# Substitutions in a nanobody against acyl carrier protein

The target is acyl carrier protein from Bacillota.

Target sequence: MVLEKVIELLAEYKECDSSEIKADSTFDELELDSLDTVDLLMSFEDEFNVQLEMSEEIKTVADIVAVIEKQLA

Starting nanobody, numbered sequentially along the chain: QVQLVESGGGLVQAGGSLRLSCTASGYIDNIYLMAWYRQAPGKERELVAAIRSDGSTYYADSVKGRFTISRDNTKNTVSLQMDSLKPEDTAVYYCNARQKGEGFSGRRSFWGQGTQVTVSS

Structure prediction before any mutation:
């Protein structure tokens, strides 16, 4: 599942328990700045073999999952 | 403590090229991400390009195909080759380095002083 893998990668990045991360968690709530977000996007690109782009429309975990799923479709 | 020194800014005609360079010095252990940001007058600072120590890169849409970020791991130097410059690229360009501390909470960013790039029409 894309969501489960994204949460796993986020938890590894933040060095926290995956239960602390939910689909509706915002990047601000996770204390991730723009550079963290870009670093994570590059990790997601490697994991899913897709190309991703940072945008203001990506604010939550669910938002990035939706973008990844669209690229995989 | 990390110090970043930028160079390469200046005035150039539209369609021209510039190459920015930034060298990190001081306590440079565990710098894992370097980036270029820019800030035009009256606008917020925006990420332009980033590069990991493993060579992975990211570019903002507005610069894809025109700008190339590169990194010399032996010198902790990042460069931004800027081709096909447009007046809308006019901004102060800032180098950033992200250093890992003790885990995520210990991570830190360091900024250079900025270098002016002016593209005239």
């Amino acid at each position: 599942m894309v969501l489960e893998k994204v949460i796993e990668l986020l938890a590894e990045y933040k060095e926290c328990d995956s239960s602390e991360i939910k689909a509706d968690s915002t990047f601000d709530e996770l204390e991730l700045d723009s550079l963290d977000t870009v670093d994570l996007l590059m990790s997601f690109e490697d994991e899913f073999n897709v190309q991703l782009e940072m945008s203001e429309e990506i604010k939550t975990v669910a938002d990035i999952v939706a973008v990844i799923e669209k690229q995989l479709a | 403590q990390v110090q970043l020194v930028e160079s390469g800014g200046g005035l150039v005609q539209a369609g021209g090229s510039l190459r920015l360079s930034c060298t990190a010095s001081g306590y440079i252990d565990n710098i894992y991400l370097m980036a270029w940001y820019r800030q035009a007058p009256g606008k917020e600072r925006e990420l332009v390009a980033a590069i990991r120590s493993d060579g992975s890169t990211y570019y903002a849409d507005s610069v894809k195909g025109r700008f190339t970020i590169s990194r010399d791991n032996t010198k902790n130097t990042v460069s931004l080759q800027m081709d096909s410059l447009k007046p809308e690229d006019t901004a102060v360009y800032y180098c950033n380095a992200r250093q890992k501390g003790e885990g995520f909470s210990g991570r830190r960013s360091f900024w250079g002083q900025g270098t002016q790039v002016t593209v005239s029409s």

All structures and binding outcomes described here are computational predictions, not measurements.

## Trial 1: R98I/R107K

The CDR3 pair R98I/R107K is predicted to weaken binding greatly. In the starting nanobody, Arg98 forms salt bridges with target Asp33 and Asp36 and rests on Leu35, while Arg107 pairs with target Asp36 and hydrogen-bonds to the Glu31 backbone. The variant cannot be placed reliably, so its contacts are unknown.

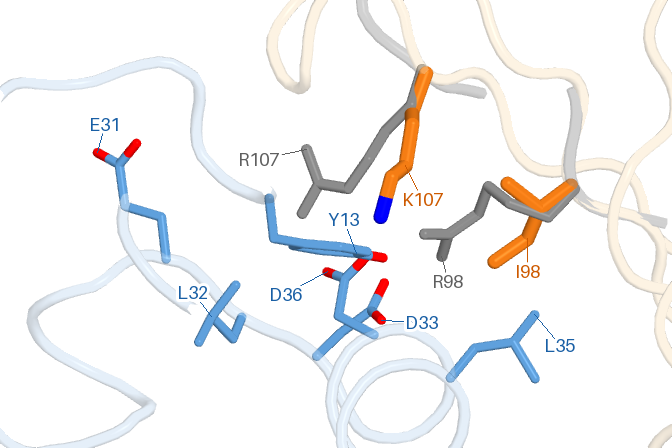
R98I/R107K laid onto the earlier pose near target Asp33, Leu35 and Asp36, with old side chains gray, new ones orange and target residues blue. Throughout, dashed lines are the polar contacts of just the one model drawn; only those that persist from model to model count as bonds in the text.

## Trial 2: R98L

R98L leaves predicted binding about the same, and the starting design remains the running best. Leucine gives up both salt bridges but still lies against target Leu35. Nonpolar contact therefore seems sufficient here, suggesting that the previous loss came from Lys107, isoleucine's different branching, or both.

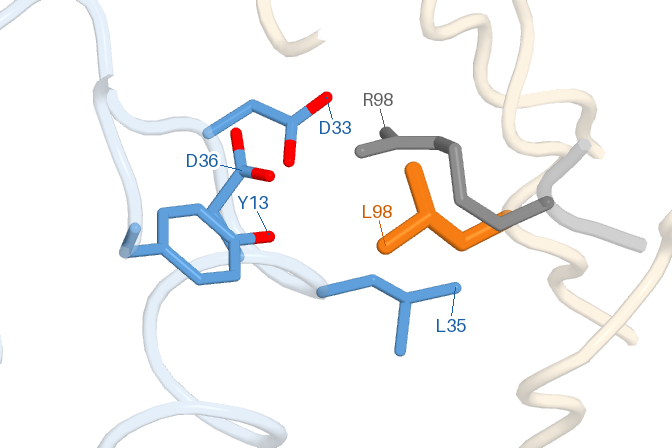
R98L beside target Asp33, Leu35 and Asp36.

## Trial 3: L33A/Y58F

With L33A/Y58F, the nanobody is predicted to bind much more weakly, and no dependable pose emerges. Alanine shortens a CDR1 side chain that touched target Leu35 and Asp39. In CDR2, phenylalanine keeps the ring of Tyr58 but lacks the hydroxyl for bonding to the target's Met54 backbone. Either loss could be responsible.

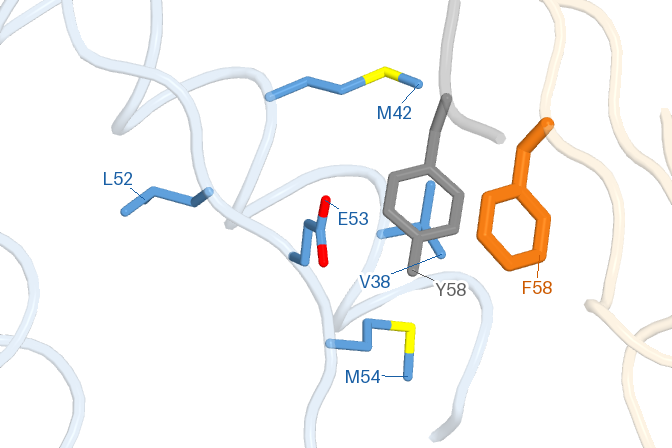
Y58F near target Val38, Met42 and Met54.

## Trial 4: R52L/Y58Q

R52L/Y58Q is predicted to diminish binding sharply, leaving the pose uncertain. In CDR2, Arg52 forms salt bridges with target Asp39 and Asp46, hydrogen-bonds to Ser43 and lies against Met42. Leucine cannot supply those polar interactions, although the simultaneous removal of the binder's Tyr58 ring prevents assigning the cause.

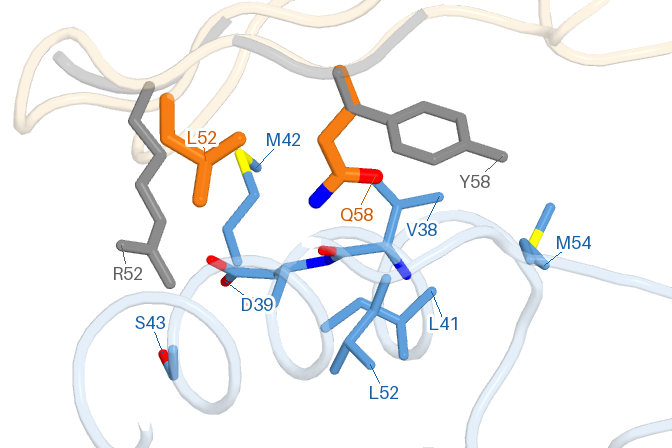
R52L/Y58Q laid onto the earlier pose near target Asp39, Met42, Ser43 and Met54.

## Trial 5: S56N/Y58A

The S56N/Y58A variant is predicted to bind more weakly. Asn56 gains contact with target Met42 and a hydrogen bond to Asp46. Ala58 retains target Met42 but loses Val38 and Met54, which probably outweighs that gain.

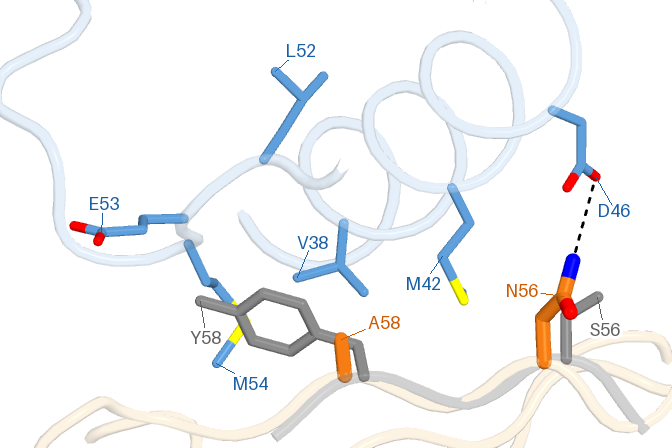
S56N/Y58A beside target Val38, Met42, Asp46 and Met54.

## Trial 6: Y58L

On its own, Y58L is predicted to weaken binding severely, with no trustworthy pose. A hydrophobic side chain is apparently not enough: tyrosine offers both a flat ring for the target's methionines and a hydrogen bond. Why leucine fares worse than the preceding alanine pair is unclear.

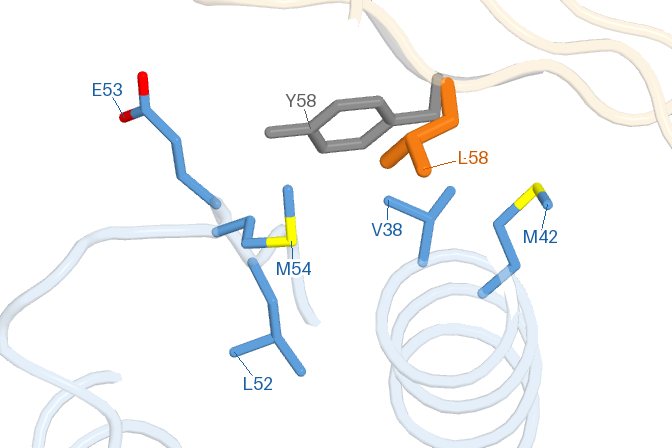
Y58L laid onto the earlier pose near target Val38, Met42 and Met54.

## Trial 7: A50F/K100N

Together, A50F/K100N are predicted to diminish binding. In CDR2, Ala50 only grazes target Val38, whereas Phe50 meets target Leu41 and Met54 in a different pose. In CDR3, Asn100 loses lysine's marginal contact with target Glu15. The bulky ring may not fit the original arrangement.

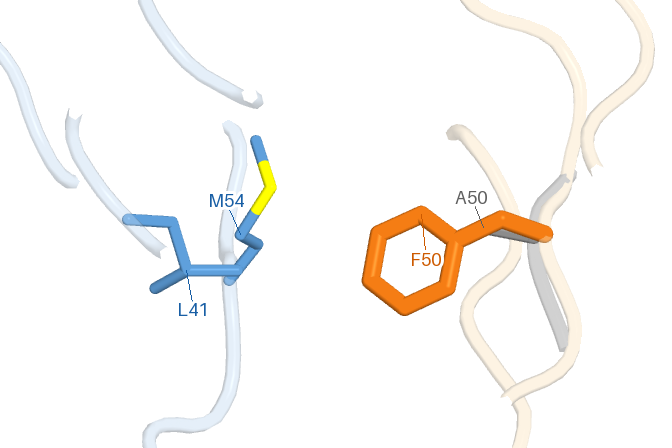
A50F near target Leu41 and Met54, with the old binder laid onto the new pose.

## Trial 8: N96T

N96T is predicted to strengthen binding and becomes the running best. At the base of CDR3, Asn96 hardly reaches target Leu35, but threonine settles against it, plausibly because its methyl group suits leucine better than a polar amide does. Nanobody Tyr37 and Tyr58 also gain packing against target Ser34 and Leu41, respectively.

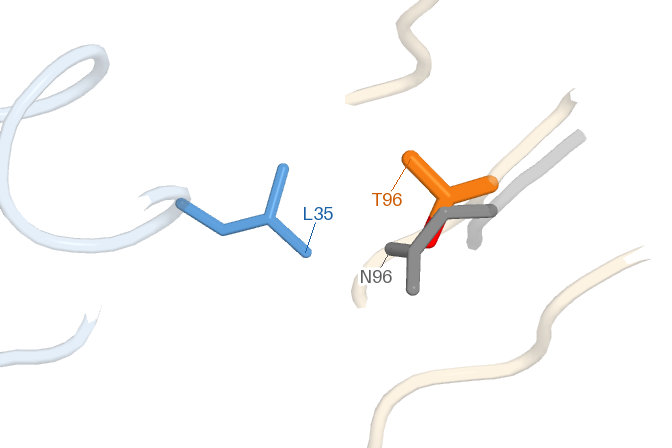
N96T beside target Leu35.

## Trial 9: S56M/Y58I

Added to the new running best, S56M/Y58I is predicted to weaken binding. Met56 reaches target Met42 and Asp46, and Ile58 touches target Leu41, Met42, Glu53 and Met54. This packing may not compensate for losing the ring, its contact with target Val38 and its backbone hydrogen bond.

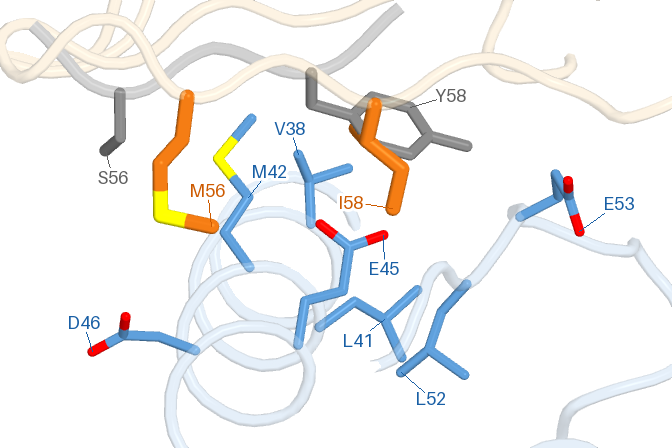
S56M/Y58I among target Leu41, Met42, Asp46 and Glu53.

## Trial 10: Y32H/R98L

The nanobody carrying Y32H/R98L is predicted to bind more tightly, and both substitutions are kept. In CDR1, His32 hydrogen-bonds to target Asp39, which tyrosine only brushed, while Leu98 preserves contact with target Leu35. Binder Lys64 and Ser109 gain hydrogen bonds to target Gln51 and Asp33, respectively, though Tyr37 loses its bond to target Ser34. The earlier neutrality of R98L points toward histidine, but that comparison lacked Thr96.

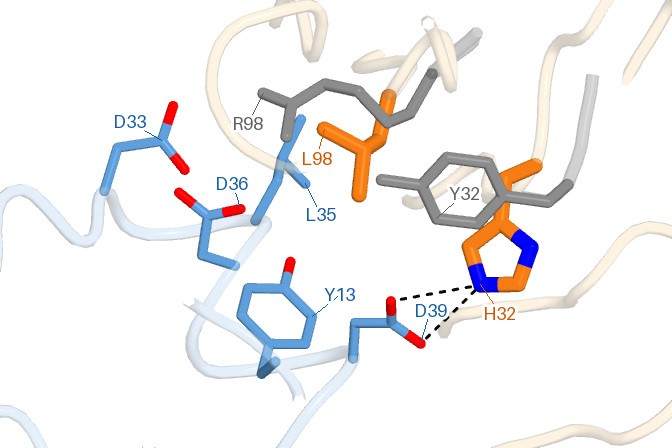
Y32H/R98L near target Asp33, Leu35, Asp36 and Asp39.

## Trial 11: T57M/Y58Q

T57M/Y58Q is predicted to diminish binding. Met57, like threonine, scarcely meets target Met42. Gln58 touches target Met42 and Met54 and hydrogen-bonds to Glu45, but gives up Leu41 and the Met54 backbone bond. The new polar contact seems a poor exchange for tyrosine's fit.

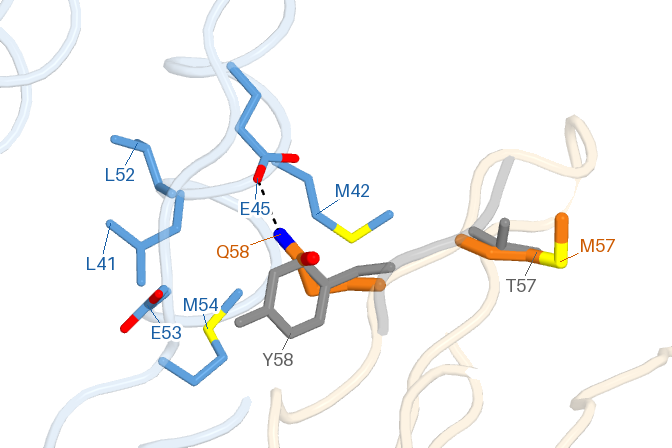
T57M/Y58Q beside target Leu41, Met42, Glu45 and Met54.

## Trial 12: R107L

With R107L alone, the design is predicted to bind far more weakly. Leucine lies against target Tyr13 but cannot keep the salt bridge to Asp36. Positive charge probably matters here, perhaps especially now that binder Arg98 no longer pairs with the same aspartate.

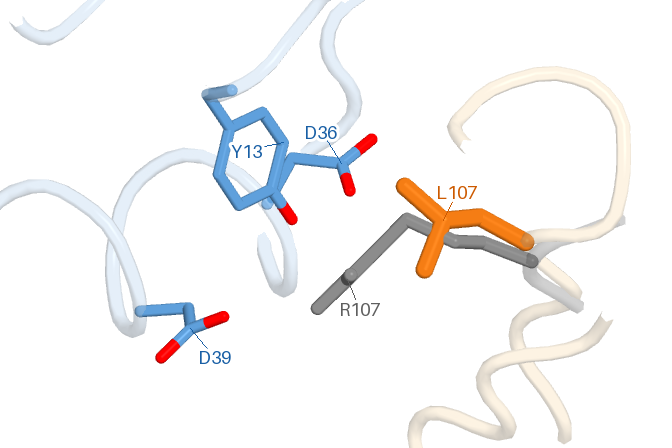
R107L near target Tyr13, Asp36 and Asp39.

## Trial 13: S56N/G103W

The combination S56N/G103W is predicted to weaken binding. Asn56 again engages target Met42 and Asp46, while Trp103, like glycine, only skims target Glu15. Binder Lys64 loses its bond to target Gln51. Replacing glycine may restrict CDR3 without adding useful contact, though that effect is not isolated.

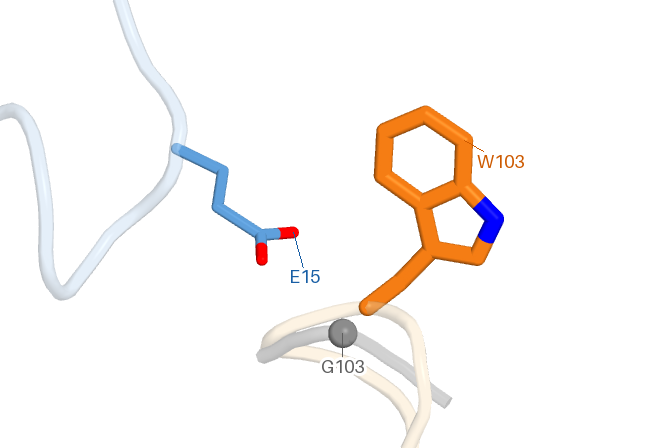
G103W beside target Glu15.

## Trial 14: I28T/E102R

I28T/E102R is predicted to boost binding and is carried forward. Neither position, in CDR1 and CDR3 respectively, contacts the target consistently before or after, so direct interactions do not explain the result. Exchanging glutamate for arginine may suit this acidic target at a distance. Elsewhere, binder Tyr37 and Leu98 gain contact with target Leu35 and Asp39, respectively.

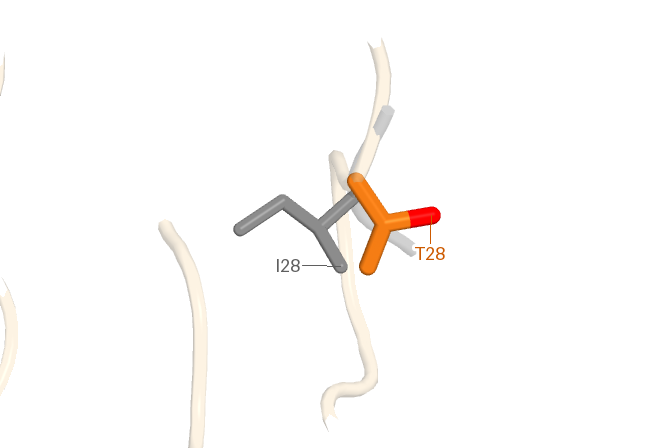
I28T, with no target residue close enough to be drawn.

## Trial 15: A97P/S109N

Against this running best, A97P/S109N is predicted to diminish binding greatly. Pro97 loses alanine's faint contact with target Leu35, and Asn109 loses serine's hydrogen bond to target Asp33. Proline could also distort the base of CDR3, but the two effects cannot be separated.

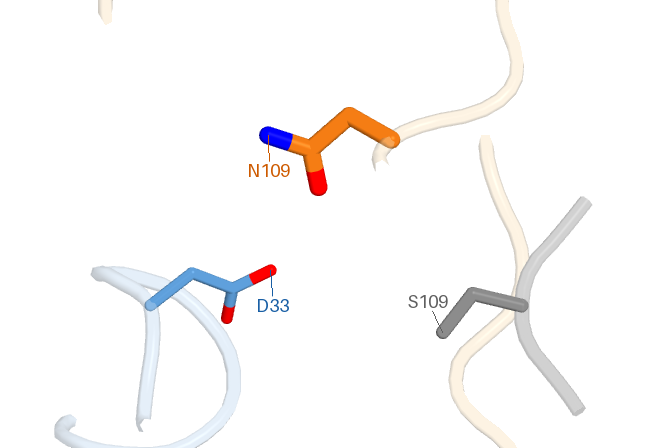
S109N near target Asp33, with the old binder laid onto the new pose.

## Trial 16: Y58S/A97R

The Y58S/A97R design is predicted to bind much more weakly. Ser58 keeps target Met42 but loses Leu41 and the Met54 backbone bond, while Arg97 remains only marginally in touch with target Leu35. Framework hydrogen bonds to target Gln51 and Glu53 also disappear, suggesting that this side of the interface loosens.

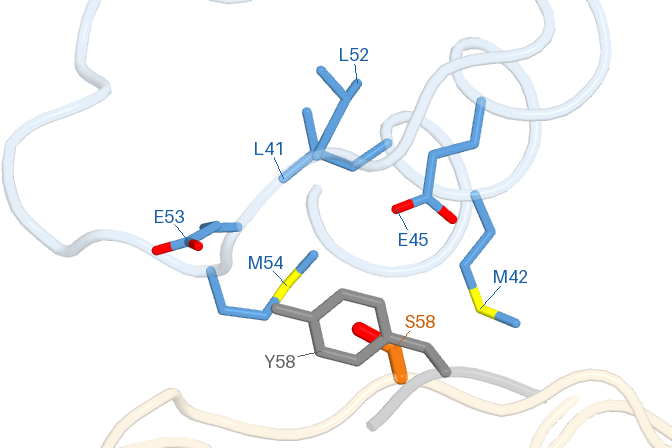
Y58S near target Leu41, Met42 and Met54.

## Trial 17: L98I/F104I

L98I/F104I is predicted to weaken binding substantially. In CDR3, Phe104 spreads across target Tyr13, Lys14 and Leu32, whereas isoleucine contacts only Glu15, keeping the backbone hydrogen bond. Ile98 retains target Leu35 but loses Asp39. The missing aromatic surface is a plausible cause, although both variants containing Ile98 fare badly.

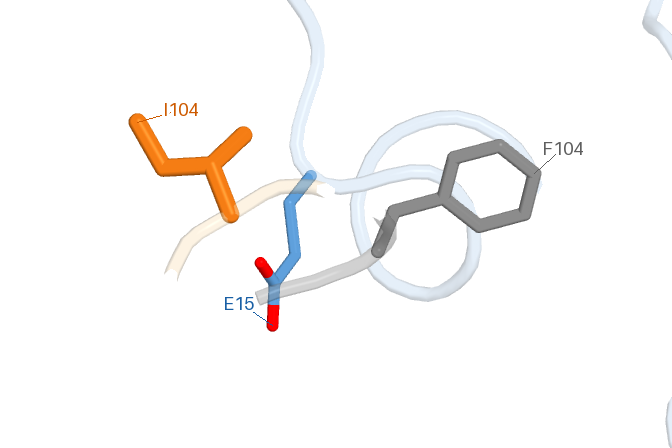
F104I beside target Glu15, with the old binder laid onto the new pose.

## The final design: I28T/Y32H/N96T/R98L/E102R

The overall best design, from trial 14, is predicted to bind far more tightly than the starting nanobody, with a confidently modelled interface.

Final sequence: QVQLVESGGGLVQAGGSLRLSCTASGYTDNIHLMAWYRQAPGKERELVAAIRSDGSTYYADSVKGRFTISRDNTKNTVSLQMDSLKPEDTAVYYCTALQKGRGFSGRRSFWGQGTQVTVSS

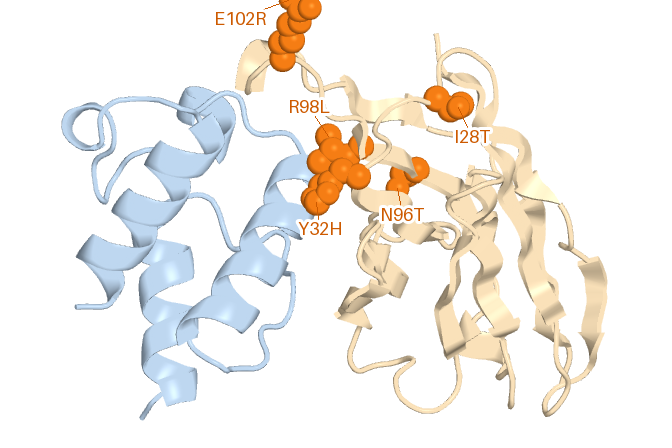
The whole final complex, with the target pale blue, the binder pale orange and side chains that differ from the start as orange spheres.

The predictions favor a binder that meets the target's aspartates with positive charges and hydrogen-bond donors. Arg107 pairs with target Asp36 and Asp39, and Arg52 with target Asp39 and Asp46, while His32 and Ser109 bond to target Asp39 and Asp33, respectively. The target's Leu35 and Val38 call for nonpolar surface, supplied by binder Leu33, Tyr37, Leu47, Thr96 and Leu98. Aromatic rings suit the flanking sites: Tyr58 at target Leu41, Met42 and the Met54 backbone, and Phe104 at target Tyr13, Lys14 and Leu32.

Single substitutions argue most directly against replacing the binder's Tyr58 or Arg107. Paired trials also discourage removing its Leu33, Arg52, Phe104 or Ser109, or enlarging its small residues at positions 50, 56, 97 and 103, even where a larger side chain makes new contacts.